How can a small helical protein grip a surface where acidic side chains lie among oily and aromatic ones? Charged groups need water or polar partners, while nonpolar groups favor being covered, and a binder has to satisfy both at close quarters. That is the problem posed by this site on HpaR, the homoprotocatechuate degradation operon regulator from Comamonadaceae.

The target sequence is: MPRPRTPPASPVPQPAPRARRNLPLLLLQARGGLIARFRPVLKKTGLTEQQFRILRALDVYGTLEPREICSICHISSPSLAGVLARMEALDLVCRERLKGDQRRQHVSLTPRAVGMFKDVSGDLEDVYRQLEADLGPEFVAEVYAMLDRLLAVLHPPGDAGAEPEDA

The starting design, a 75-residue minibinder, is: QTPSELASWHLHRLQRHVNYVIDRARRGLMTRESKKYYLEIARRALRYLGRAYGYLSPEDQRAYDELMRKIEREL

Here is the predicted structure of the unmutated complex.
Amino acid sequence: MPRPRTPPASPVPQPAPRARRNLPLLLLQARGGLIARFRPVLKKTGLTEQQFRILRALDVYGTLEPREICSICHISSPSLAGVLARMEALDLVCRERLKGDQRRQHVSLTPRAVGMFKDVSGDLEDVYRQLEADLGPEFVAEVYAMLDRLLAVLHPPGDAGAEPEDA
Amino acid sequence: QTPSELASWHLHRLQRHVNYVIDRARRGLMTRESKKYYLEIARRALRYLGRAYGYLSPEDQRAYDELMRKIEREL
């Protein structure tokens, strides 16, 4: 049986599964490390990380529609209703339907939530200051720029990455 | 906290955020689509804050008006 004289195709170098790092897992690990730095502030407030994300977004905008909270805070629409109900029971948010926009609810911070944020604003600043001391301010700036580019390619904006800095 | 204090608080937070978005976009660190997304939310939030316009000081009323014009110019 004659064999072709054509040489077999050269092995194309393929990245080994280990050589192509697990990027989603790395981002998950990085997020976990960052959240851990904020845990003392969360403990002081008694809030979950998810509740705190909602409060931070409302602090920036003053008011948001539920759909916008889902997008900015990365909370599923089915989950948000329960989260908001609990936060309302804690007197952290209030919801109202605007006269000129009767189909849409607006969620806003209560005075209690604003006061809580004022109480912890220094603690939040300290966390960011310590992160910059640990990582270097230039490296932190590079991380922000890299994440902005990554998110612009992967998905429409829905993160709080546009927030400049706490307090 | 009075309605005046609350309105002033949110006005200044929103102003800082809008300036940040515009600066990031001008430096090429944010896409045009991302800029539009955040500025449209900011415009709607600022219009909502306008329900409390009368509680703002004259200085903050000027800041409110300038911020609205800035957002609309950048959209």

Each candidate makes a swap in the current lead, which at first is the starting design, and is compared with it. All structures and binding effects here are computed, and it would take experiments to confirm them.

What happens with R13Y, which puts an aromatic ring in place of an arginine on the binder's first helix? The candidate comes out far behind in the prediction. Arg13 forms a salt bridge with the target's Asp59 and rests against its Ala167, whereas the tyrosine version cannot be placed reliably. Lost charge, an awkwardly rigid ring or both may be responsible.

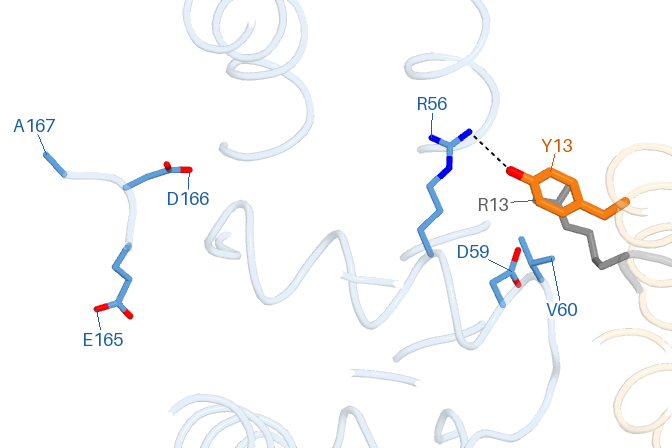
R13Y is shown near the target's Asp59, Val60 and Ala167, with the old side chain gray, the new one orange and target residues blue. Only one of the repeated predictions is pictured each time, with dashes for its possible hydrogen bonds; a bond that most other predictions lack is treated as absent in the text.

How does R44D, a charge reversal on the second helix, fare? It is predicted to bind far worse. The binder's Arg44 forms salt bridges with the target's Glu65 and Glu68 and hydrogen-bonds to its His106. No dependable complex emerges with aspartate, which the two glutamates would probably repel.

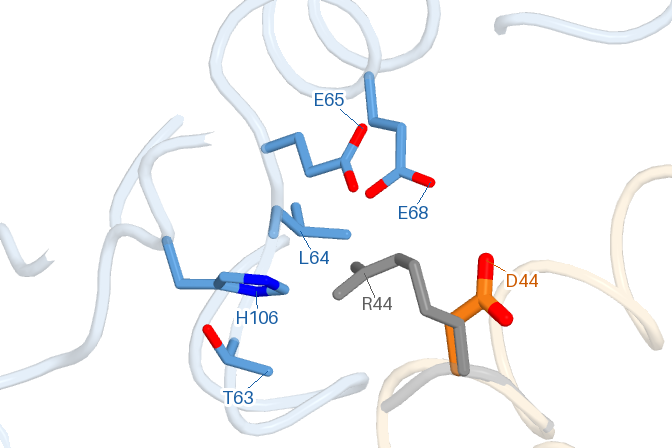
R44D is overlaid on the earlier design's pose, beside the target's Glu65, Glu68 and His106.

What about R13N, which offers a short, neutral amide? This swap is predicted to strengthen binding. Asn13 gives up the salt bridge but hydrogen-bonds to both the side chain and backbone of the target's Asp59, and lies against its Val60. That close polar fit seems to outweigh the losses, which include a hydrogen bond from the binder's Gln1 to the backbone of the target's Pro111. The candidate becomes the current lead.

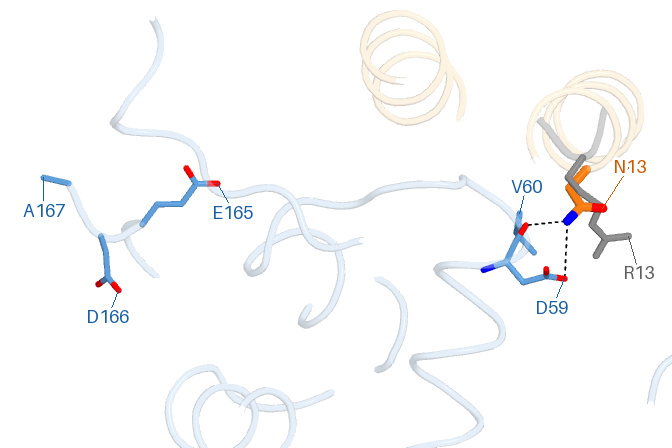
R13N appears with the target's Asp59, Val60 and Ala167.

Does removing a hydroxyl from the second helix with Y38F matter? The prediction is about level, so Tyr38 stays. The tyrosine leans on the target's Pro157, while phenylalanine only grazes its Tyr61 and Ile72. The hydroxyl apparently adds little here, and removing it gains nothing evident.

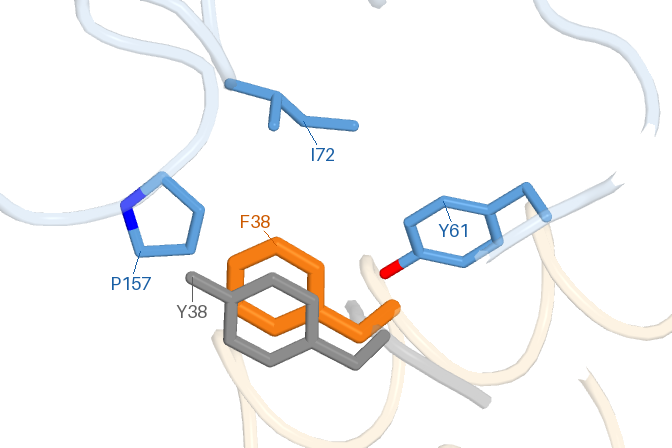
Y38F is shown among the target's Tyr61, Ile72 and Pro157.

What does R44K do by exchanging one positive side chain for another? It is inferior by the score. Lys44 keeps the salt bridges to the target's Glu65 and Glu68 but loses arginine's packing against Glu65 and His106. It also sits near the target's positive Arg67, in addition to the Arg104 that both versions approach. Charge alone seems insufficient, and the broad, flat tip of arginine probably fits better.

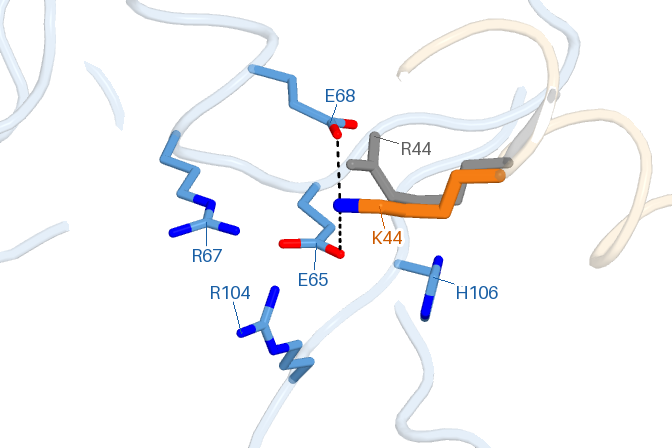
R44K is drawn with the target's Glu65, Arg67, Glu68, Arg104 and His106.

How does the first helix respond to the polar swap L14Q? The candidate is predicted to bind much worse. The binder's Leu14 lies against the ring of the target's Tyr61, and with glutamine there is no trustworthy bound arrangement. An amide here would plausibly shed water without finding enough hydrogen bonds in return.

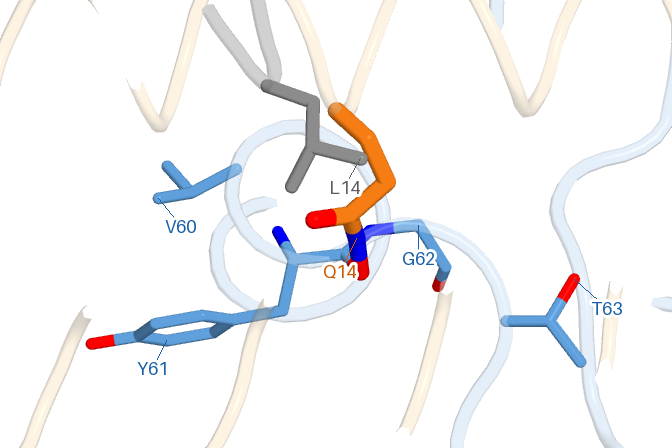
L14Q is shown beside the target's Val60, Tyr61, Gly62 and Thr63.

And if the same position takes a smaller nonpolar residue, as in L14V? This comes out behind in the prediction, though less severely. Val14 still meets the target's Tyr61, and its backbone gains a hydrogen bond to the backbone of the target's Val60. The contacts alone do not explain the decline, but valine's shorter reach and lower helix preference may. Leu14 stays.

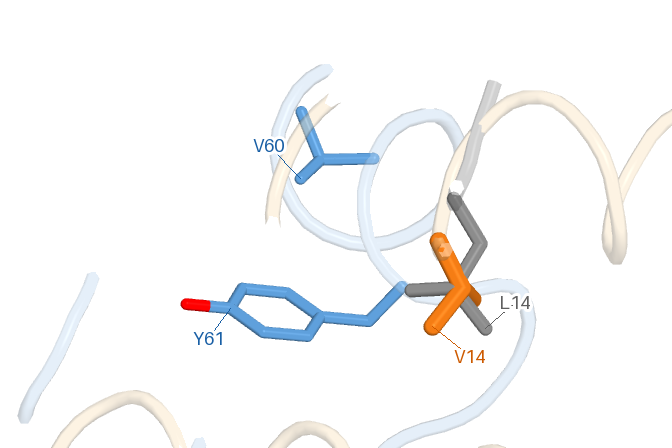
L14V appears next to the target's Val60 and Tyr61.

What follows from N13W, which brings in the largest aromatic side chain? It is predicted to weaken binding greatly. Asn13 hydrogen-bonds to the target's Asp59 in the current lead, but the tryptophan candidate has no convincing placement. Together with the tyrosine result, this suggests that bulky rings do not suit the spot, although a flexible arginine can be accommodated.

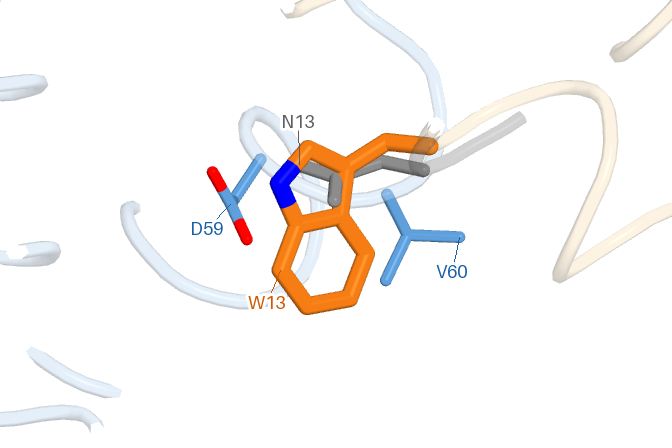
N13W is drawn beside the target's Asp59 and Val60.

How does added bulk on the second helix play out with A42W? The candidate is far inferior by the score. The binder's Ala42 only brushes the target's Tyr61, and the complex becomes uncertain with tryptophan. A light contact need not mean spare room: the large ring may crowd the target or the binder's own helices.

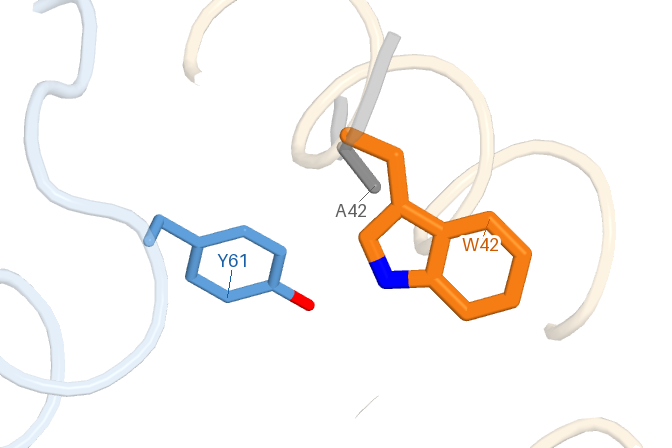
A42W is superimposed on the earlier design's pose, near the target's Tyr61.

What does T31F do in the loop between the helices? It falls well behind in the prediction. The binder's Thr31 sits against the target's Ala152, while the phenylalanine version yields no reliable contacts to compare. A small polar residue may suit this turn better than a large oily ring.

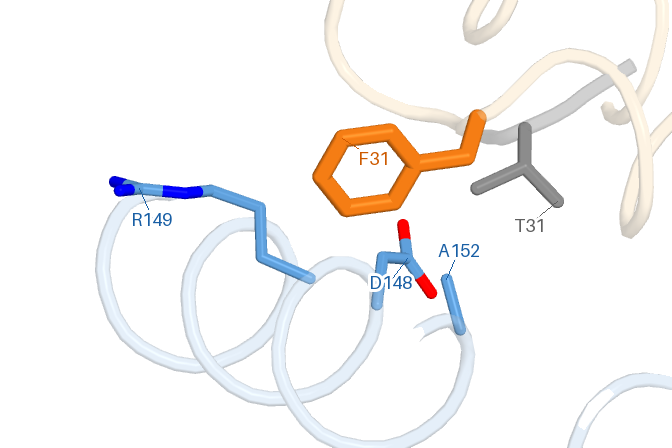
T31F is shown with the target's Asp148, Arg149 and Ala152.

Where does R44Q land, with a side chain that is polar but uncharged? It is predicted to bind far worse. Glutamine cannot reproduce Arg44's salt bridges to the target's Glu65 and Glu68, and the candidate's position on the target is unresolved. Since lysine costs less than either glutamine or aspartate, positive charge looks like the main requirement here, with shape adding to it.

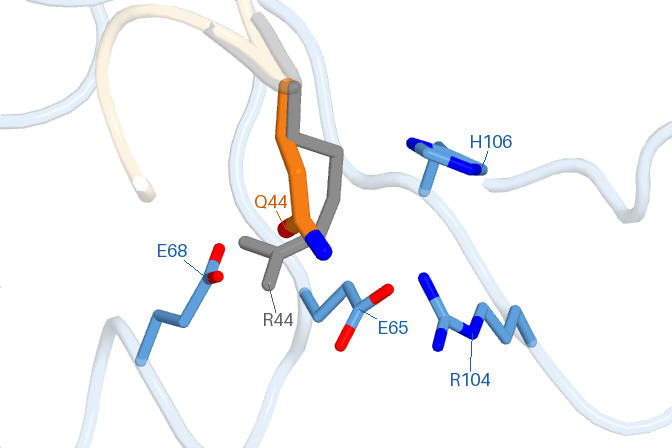
R44Q is laid over the earlier design's pose, among the target's Glu65, Glu68, Arg104 and His106.

What is the effect of trimming a side chain to a methyl group with N13A? The swap is predicted to weaken binding. Ala13 makes only glancing contact with the target's Asp59 and Val60, losing asparagine's hydrogen bonds and packing. Asparagine's advantage therefore seems to involve its amide as well as its modest size.

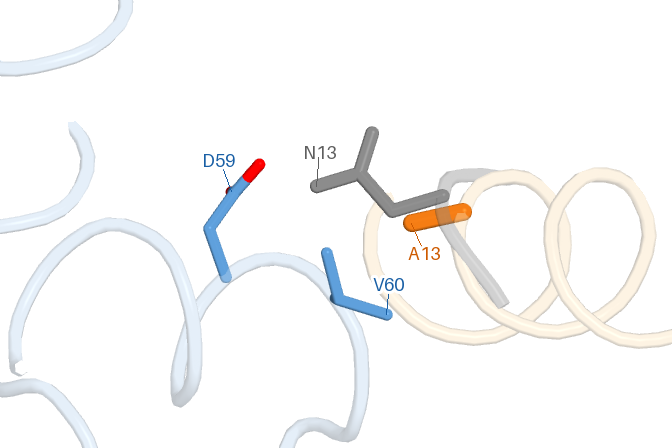
N13A appears alongside the target's Asp59 and Val60.

How does R51V, farther along the second helix, compare? It comes out behind in the prediction. The binder's Arg51 pairs with the target's Glu96 and lies against its Leu98, while Val51 keeps no consistent contact, presumably being too short as well as uncharged. Elsewhere, the binder's Trp9 and Tyr37 gain some packing, but Trp9 loses its hydrogen bond to the target's Asp59, and Arg44 its salt bridge to the target's Glu65. The cost may thus be spread across the interface.

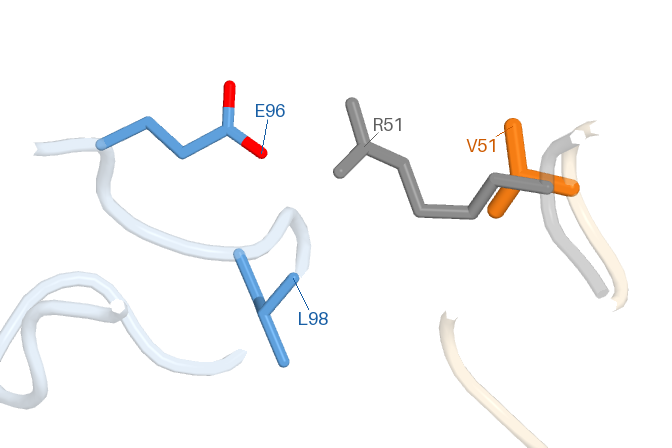
R51V is drawn near the target's Glu96 and Leu98.

What happens when Y37F takes the hydroxyl off another ring on the second helix? The candidate is superior by the score. Tyr37 hydrogen-bonds to the target's Ser71 and touches its Pro157 and Gly158, whereas Phe37 nestles against Ser71, Ile72 and Pro157. Nonpolar packing seems worth more here than the hydrogen bond. The binder's Arg44 also shifts, gaining packing against the target's Glu68 and losing its salt bridge to Glu65. The current lead now carries R13N/Y37F.

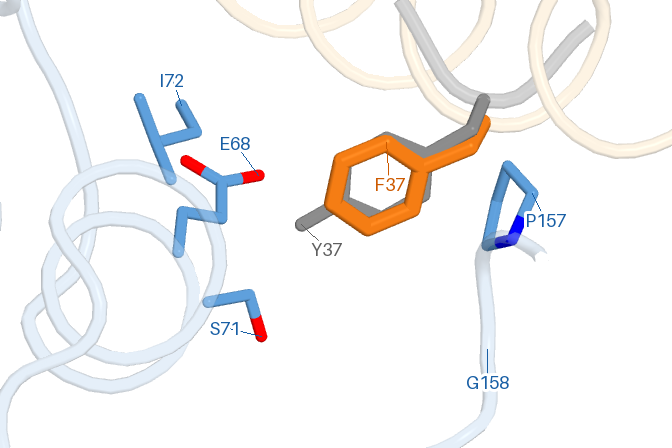
Y37F is shown among the target's Ser71, Ile72, Pro157 and Gly158.

What does W9Y achieve with a smaller aromatic ring on the first helix? It is predicted to bind better, and the swap is kept. Like Trp9, Tyr9 hydrogen-bonds to the target's Asp59 and rests on its Val114 and Lys118, but it also packs against Asp59. The phenol may fit more snugly while still offering the carboxylate a donor.

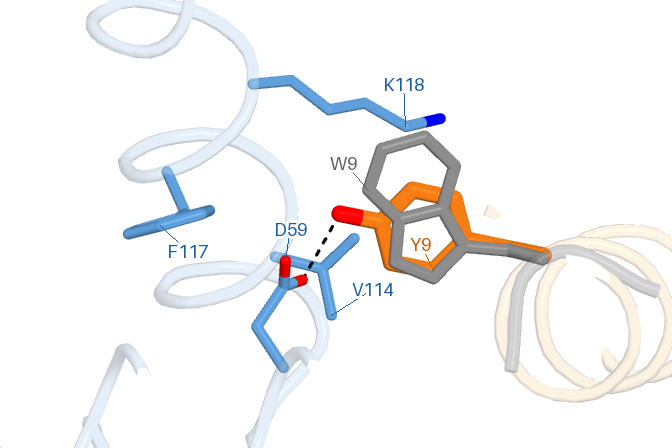
W9Y appears with the target's Asp59, Val114, Phe117 and Lys118.

The best design overall carries W9Y/R13N/Y37F and comes out far ahead of the start in the prediction, with a confidently modelled interface.

Its sequence is: QTPSELASYHLHNLQRHVNYVIDRARRGLMTRESKKFYLEIARRALRYLGRAYGYLSPEDQRAYDELMRKIEREL

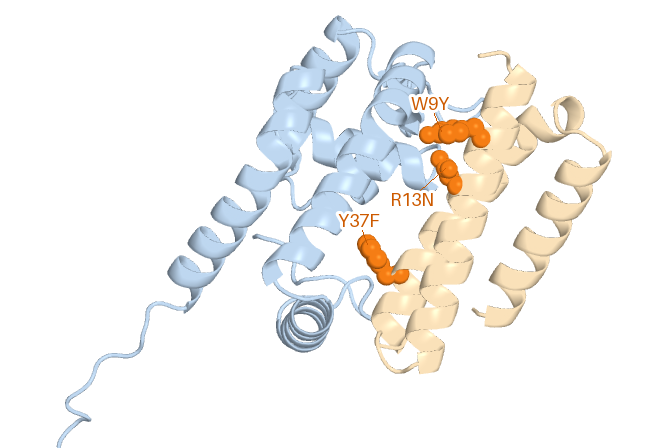
The whole final complex is shown with the target pale blue, the binder pale orange and the side chains changed by W9Y/R13N/Y37F as orange spheres.

What, then, does this target want from a binder? Around its Asp59, the predictions favor well-fitted hydrogen-bond donors: tyrosine at binder position 9 and a compact asparagine at 13, which in the final model retains its bond to the Asp59 backbone. The target's Tyr61 is covered by the binder's Leu14, His17, Ile41 and Ala45. Of these only position 14 is varied, and there leucine is preferred to a shorter or polar residue. Beside the target's Ile72 and Pro157, phenylalanine is favored at binder position 37, while 38 accepts tyrosine or phenylalanine.

Near the target's Glu68 and Glu96, the predictions favor arginines at binder positions 44 and 51, which supply charge, reach and packing together. They argue against neutralizing or reversing the charge at 44, against a short nonpolar residue at 13 or 51, and against large rings at 13, 31 and 42.